Designing a nanobody against a CDGSH iron-sulfur domain-containing protein

The target is a CDGSH iron-sulfur domain-containing protein from Halobacteria, possibly a single domain of it: MARLVRHDATGPRKLEEDDIDSEKGNVAICQCGLAETYPFCDGTHRTTRDERADELYVYETDEDDVRARRVVEDVVCSDE

The starting nanobody, numbered sequentially along its chain rather than by an antibody scheme: QVQLVESGGGLVQPGGSLRLSCAASRSLDIFIYIGWYRQAPGKERESVASHLSNGRLYYADSVKGRFTISRDNAKNTVYLQMNSLKPEDTAVYYCTTEERGYFEDSWGQGTQVTVSS

Structure prediction before any mutation:
């Protein structure tokens, strides 16, 4: 499975002790690339569990807070 | 452990409505994810509606515009409002959650929804 993700950050996120859950002793890092709280998990990975292995996906969210997904048929790159 | 109890299923005519409830034994705030899956006979279990901890919602294309997920934090309860029901909505509906920090799924026992003339 694969998905296109837009990142607008140009630098790293530094993790501090306060980022670690004091009760559970861990911090959950987004591996799907789609979290709104990136780099921290917010449950968005649930929307990727039914992706097909040989497809490329793009995810968007409309004004009603509904997450939508489309299959990418082609990617066209400019020389610029 | 988190216990989930679904209710509100039943037999309904096409075009009818049902409201499913899922009562959780813990505060809903501990969950990174709360949602509904369904499984029709001979088919794989599929996600129907999701309520993420960031407030975003997800619906399967087959139910978008007809089903609405919601929650009542004071009652520790999640709802699935199902309108304009079709025979293809016939399935066992499961409430499921994923807890923060552990990321293990919890599942209810399911409630049968049958849409038939």
């Amino acid at each position: 499975m694969a998905r296109l993700v837009r990142h607008d950050a140009t630098g790293p996120r530094k993790l501090e002790e306060d980022d670690i859950d004091s009760e559970k002793g861990n911090v959950a890092i987004c591996q799907c690339g789609l979290a709104e709280t990136y780099p921290f998990c917010d449950g968005t990975h649930r929307t990727t569990r039914d992706e097909r292995a040989d497809e490329l996906y793009v995810y968007e969210t409309d004004e009603d807070d509904v997450r939508a997904r489309r299959v990418v048929e082609d990617v066209v790159c400019s020389d610029e | 452990q988190v216990q989930l109890v679904e209710s509100g299923g039943g037999l309904v005519q096409p075009g009818g409505s049902l409201r499913l409830s899922c009562a959780a034994s813990r505060s809903l705030d501990i969950f990174i994810y709360i949602g509904w899956y369904r499984q029709a006979p001979g088919k794989e279990r599929e996600s129907v509606a999701s309520h993420l901890s960031n407030g975003r919602l997800y619906y399967a294309d087959s139910v978008k515009g007809r089903f609405t997920i919601s929650r009542d934090n004071a009652k520790n309860t999640v709802y699935l409002q199902m309108n304009s029901l079709k025979p293809e909505d016939t399935a066992v509906y499961y409430c499921t959650t994923e807890e923060r920090g552990y990321f293990e799924d919890s599942w209810g026992q399911g409630t049968q929804v049958t849409v038939s003339s």

Every structure and effect on binding described here is a computed prediction, presumably a reasonable guess but not a measurement.

1. What does Y33F, in the binder's CDR1, do to the starting design? Predicted binding is reduced. Tyr33 rests against Arg46, in a helix of the target, and with phenylalanine there the binder can no longer be placed reliably. Only the hydroxyl has gone, which suggests that an aromatic ring alone is not enough. The starting design remains the parent, the best design so far and the one on which the next trial builds.

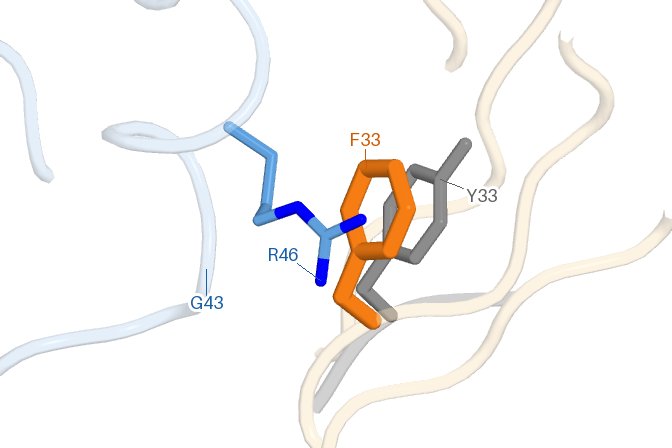
Y33F beside target Gly43 and Arg46, with the old side chain in gray, the new one in orange and the target's residues in blue. In every panel, a dashed line is a polar contact in that particular model; the text follows the consensus of the predictions, so the two can differ.

2. How does I32S, one position earlier in CDR1, fare? It is predicted to be harmful. Ile32 lies against the target's loop residues Cys41, Asp42 and Gly43, whereas the serine variant has no dependable binding arrangement. A small polar side chain probably cannot cover this stretch as a larger hydrophobic one does. Isoleucine stays.

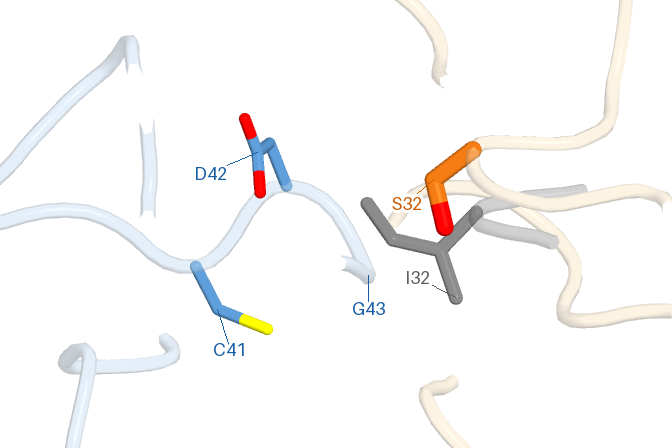
I32S with target Cys41, Asp42 and Gly43.

3. What happens with Y102E in CDR3? Predicted binding improves. Tyr102 simply leans on Lys24 in a target loop, while glutamate keeps that contact and adds a salt bridge. The likely advantage is that its methylene groups can lie along the lysine while its carboxylate pairs with the positive tip. This design becomes the parent.

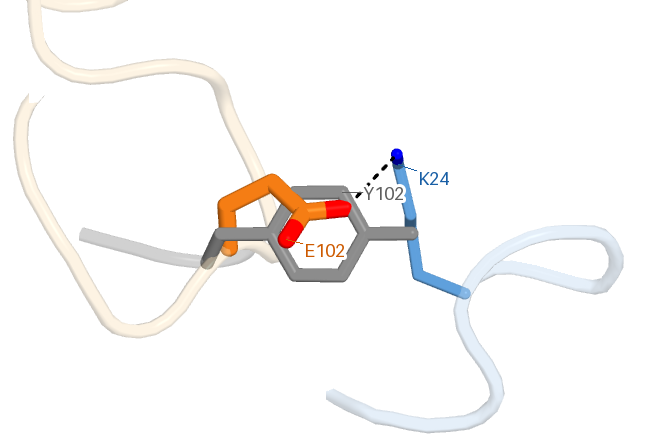
Y102E with target Lys24.

4. What comes of G101A, next door in CDR3? Predicted binding is unchanged. Alanine preserves the hydrogen bond from the backbone of Gly101 to the target's Asn26, and it also reaches the target's Asp21 and Lys24. However, the binder's Glu99 loses its salt bridge to Lys24, and Glu102 no longer nestles against that lysine. The gains and losses may cancel, and the parent keeps glycine.

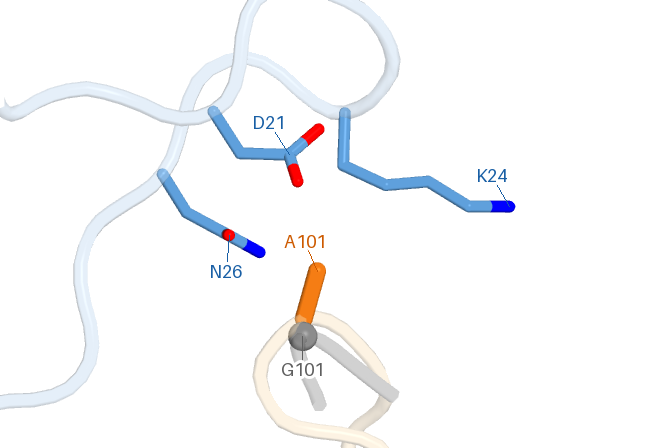
G101A with target Asp21, Lys24 and Asn26.

5. And what of G101E at the same position? This substitution is predicted to be harmful. Glutamate retains the backbone hydrogen bond to the target's Asn26 and touches Asp21, Lys24 and Asn26, but it brings its negative charge close to that of Asp21. The binder's Glu102 also loses its packing against Lys24. Since that loss occurs with alanine too, charge repulsion is the likelier cause. The substitution is dropped.

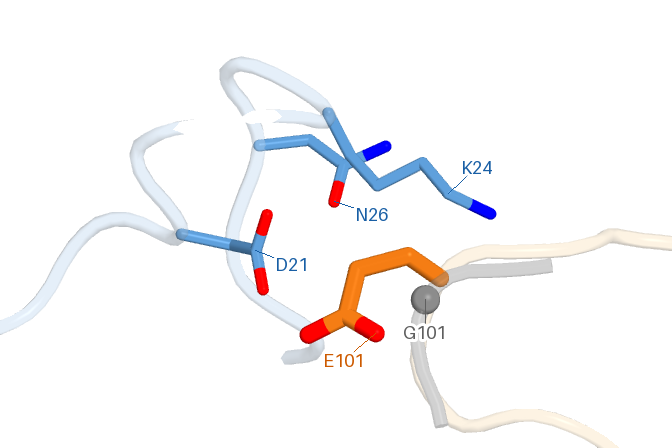
G101E with target Asp21, Lys24 and Asn26.

6. What is the effect of R56L in CDR2? It is predicted to be harmless, though it brings no gain. Arg56 forms salt bridges with the target's Glu36 and Asp65, which leucine trades for uncharged contact with Thr61 and Asp65. Nearby, the binder's Leu57 gains contact with target Val66 and a backbone hydrogen bond with Arg67, and its Tyr58 leaves Arg67 and hydrogen bonds to target Asp50. The binder's Asp105 loses its salt bridge to target Arg49. This rearrangement may offset the missing charge, and the parent stays as it is.

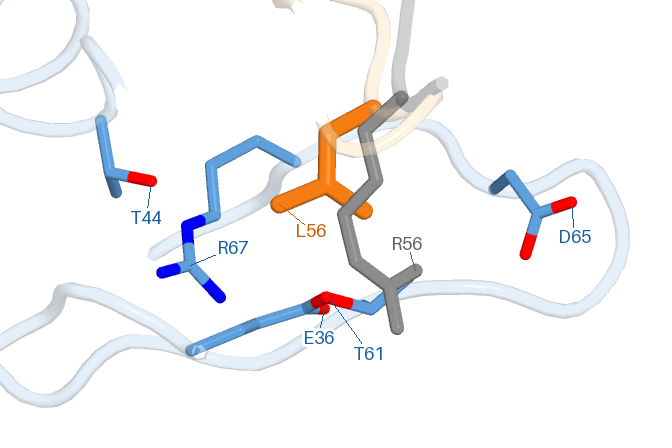
R56L with target Glu36, Thr44, Thr61, Asp65 and Arg67.

7. Does F103L, in CDR3, make a difference? Yes, predicted binding is reduced. Phe103 only grazes the target's Asn26, and leucine makes no lasting contact, while the binder's Glu98 actually gains a salt bridge to target Arg49. These contacts do little to explain the result, though the ring might help to shape CDR3. Phenylalanine is retained.

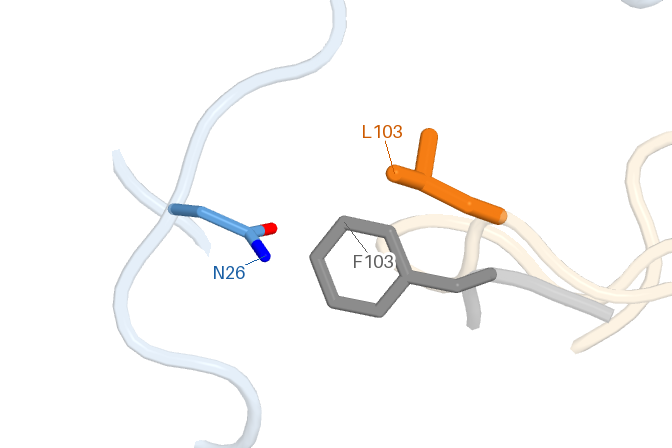
F103L with target Asn26.

8. How does Y33H, in CDR1, compare with the parent? Predicted binding is greatly reduced. With histidine replacing the tyrosine that meets the target's Arg46, the modelled complex becomes uncertain. Histidine is aromatic and polar, but it is shorter and apparently cannot stand in for a ring tipped with a hydroxyl. Tyr33 stays.

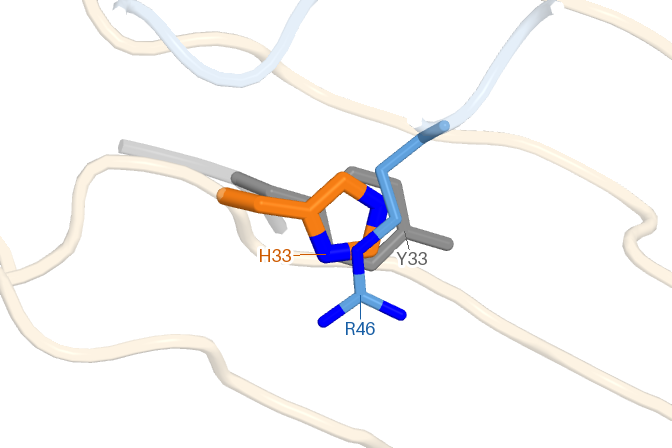
Y33H with target Arg46.

9. What follows from L52Q/D105Q, pairing substitutions in CDR2 and CDR3? The pair is predicted to be very harmful. In the parent, Leu52 sits against the target's Gly43 and Thr44, and Asp105 forms salt bridges with the target's Arg46 and Arg49. With both changed to glutamine, no trustworthy placement emerges. Making a hydrophobic contact polar could hurt, as could removing a complementary charge, but the trial cannot separate the two. Neither is kept.

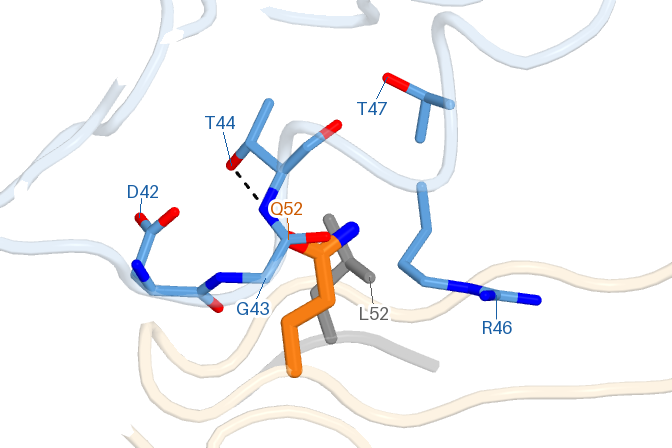
L52Q with target Asp42, Gly43, Thr44, Arg46 and Thr47.

10. Where does D29S/N54S, in CDR1 and CDR2, lead? Predicted binding falls. Asp29 has no stable target contact, whereas Ser29 hydrogen bonds to the target's Glu23. Ser54 still touches target Asp42 but lacks the hydrogen bonds that Asn54 makes to Asp42 and Thr44. The whole binder shifts, gaining contacts that include a backbone hydrogen bond from its Ser53 to Asp42, and losing others, including the bond from its Gly101 to target Asn26. The shorter side chain at 54 is a plausible cause, but neither substitution is tested alone. Both are discarded.

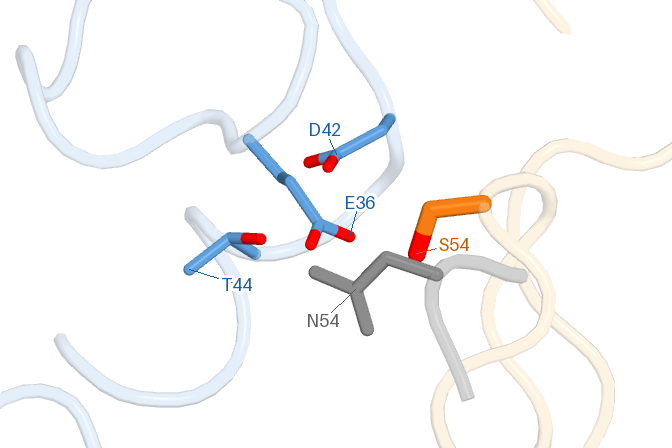
N54S with target Glu36, Asp42 and Thr44.

11. What does G101N do in CDR3? It is predicted to be helpful. Asparagine keeps glycine's backbone hydrogen bond to the target's Asn26, adds bonds to both the backbone and side chain of that residue, and fits against target Asp21 and Lys24. Its neutral amide seems to supply the hydrogen bonding that alanine lacks without glutamate's repulsion. Elsewhere, the binder's Arg100 and Glu98 settle against target Ala28 and Arg46 respectively, its Asn54 switches from target Asp42 to Glu36, and its Glu99 loses the salt bridge to Lys24. This is the new parent.

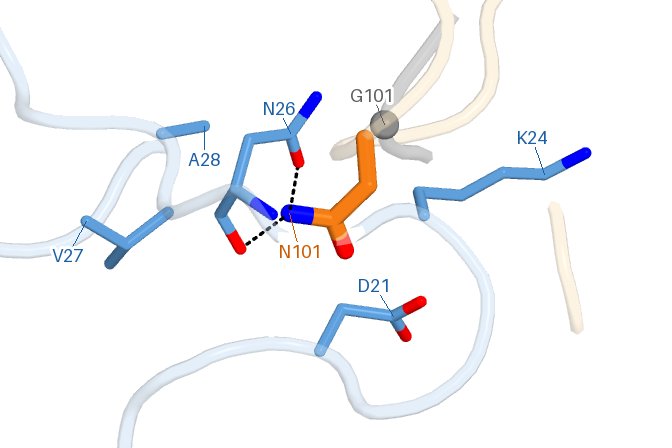
G101N with target Asp21, Lys24, Asn26, Val27 and Ala28.

12. How does this parent respond to Y33A in CDR1? Its predicted binding is reduced. Alanine still touches the target's Arg46, but the binder's Glu98 loses its packing against that arginine. The binder's Tyr37 gains a hydrogen bond to target Arg49, and its Asn54 returns from target Glu36 to Asp42. A methyl group presumably offers Arg46 much less surface than tyrosine does. The substitution is not carried forward.

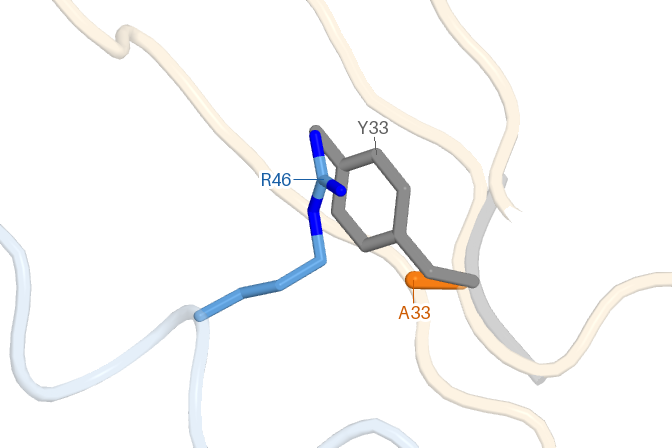
Y33A with target Arg46.

13. What is the result of Y58G in CDR2? Predicted binding is improved. Tyr58 lies against the target's Arg67, while glycine only brushes the loop from Asp65 to Arg67. The gains appear in neighboring binder residues: Leu52 meets target Val66, Leu57 forms a backbone-to-backbone hydrogen bond with Val66, and Arg56 bonds to the backbone of target Glu63. Removing the bulky ring may let this loop settle along CDR2. Gly58 joins the parent.

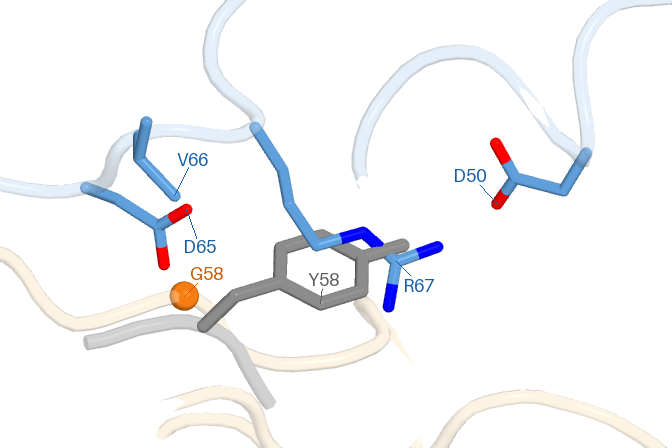
Y58G with target Asp50, Asp65, Val66 and Arg67.

14. What about I32L/I34L, both in CDR1? Together they are predicted to be helpful. Position 32 exchanges contact with the target's Asp42 and Gly43 for contact with Cys41 and Asp42, while position 34 has no persistent target contact before or after. The binder's Ser53 gains a backbone-to-backbone hydrogen bond with Asp42, and its Asn54 moves from target Glu36 to touch and hydrogen bond with Asp42. Its Arg100 loses contact with target Ala28. Reshaping these hydrophobic side chains may seat the binder better around Asp42, although neither can be credited alone. Both are carried forward.

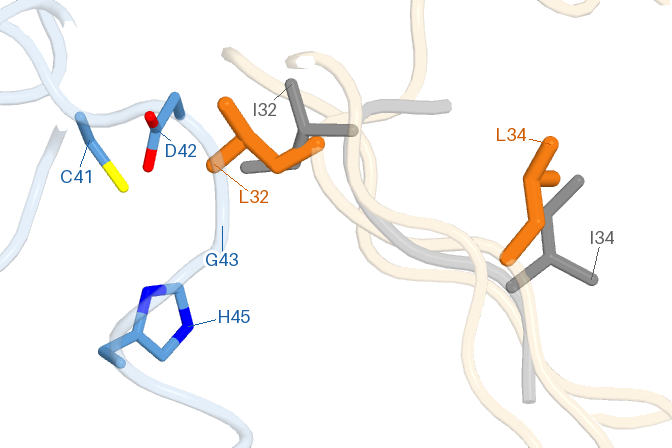
I32L/I34L with target Cys41, Asp42, Gly43 and His45.

15. Does E104A, in CDR3, change anything? Predicted binding stays about the same. Neither glutamate nor alanine has a sustained contact with the target, so this charge appears dispensable even though the binder's neighboring Asp105 forms salt bridges. The parent keeps Glu104.

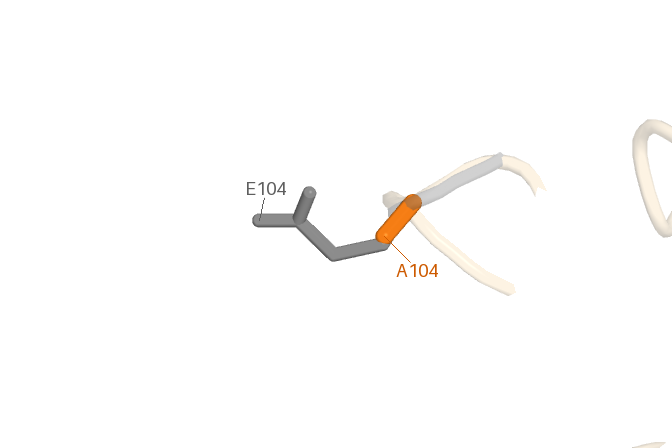
E104A, with no target residue close enough to be drawn.

16. What does Y33A do in CDR1 of the current parent? It is predicted to be very harmful. Alanine again touches the target's Arg46, and this time the binder's Tyr59 loses a backbone hydrogen bond to target Asp65. The contacts alone do not account for so large a drop, but it fits the preference for tyrosine seen with every replacement tried here. Tyr33 is kept.

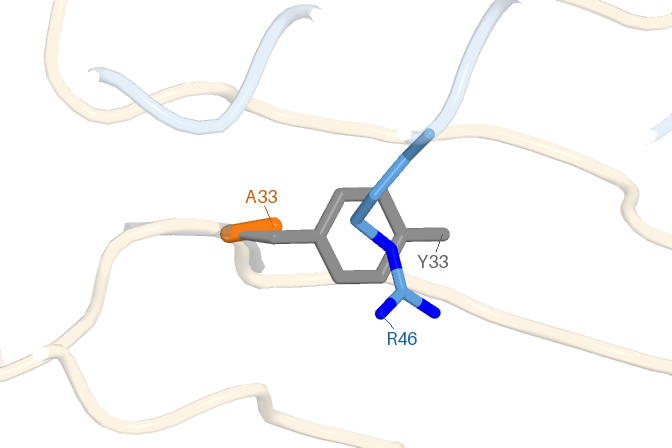
Y33A with target Arg46.

The best design is the one from trial 14, carrying I32L/I34L/Y58G/G101N/Y102E. Its predicted binding is greatly improved over the start, and its interface is modelled with confidence.

Its sequence is: QVQLVESGGGLVQPGGSLRLSCAASRSLDIFLYLGWYRQAPGKERESVASHLSNGRLGYADSVKGRFTISRDNAKNTVYLQMNSLKPEDTAVYYCTTEERNEFEDSWGQGTQVTVSS

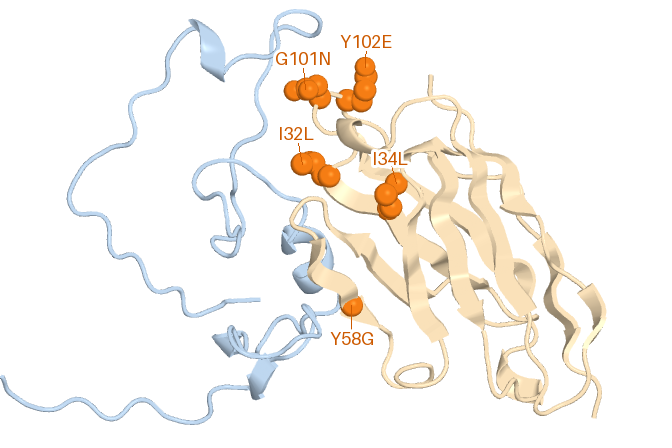
The whole final complex, with the target in pale blue, the binder in pale orange and the side chains that differ from the start as orange spheres.

What, then, does this target want from a binder? At its helical Arg46 and Arg49, the predictions favor tyrosine at binder position 33, against Arg46. The best design also keeps acidic Glu98 and Asp105 paired with both arginines, though neither is tested alone. Around the target's Cys41 to Thr44, the favored arrangement has hydrophobic residues at binder positions 32 and 52, with Ser53 and Asn54 supplying hydrogen bonds.

At the target loop bearing Asp21, Lys24 and Asn26, the predictions favor a neutral amide at binder position 101 and a negative charge at 102, with phenylalanine retained at 103. Along the target's Glu63 to Arg67, they favor glycine over tyrosine at binder position 58, with Leu57 and Tyr59 bonding through their backbones and Lys64 pairing with target Asp65. The charges at binder positions 56 and 104 appear optional in the parents where they are tested.

The predictions argue against replacing the binder's Tyr33, putting serine at 32 or placing a negative charge at 101 beside the target's Asp21. They also disfavor the combinations L52Q/D105Q and D29S/N54S.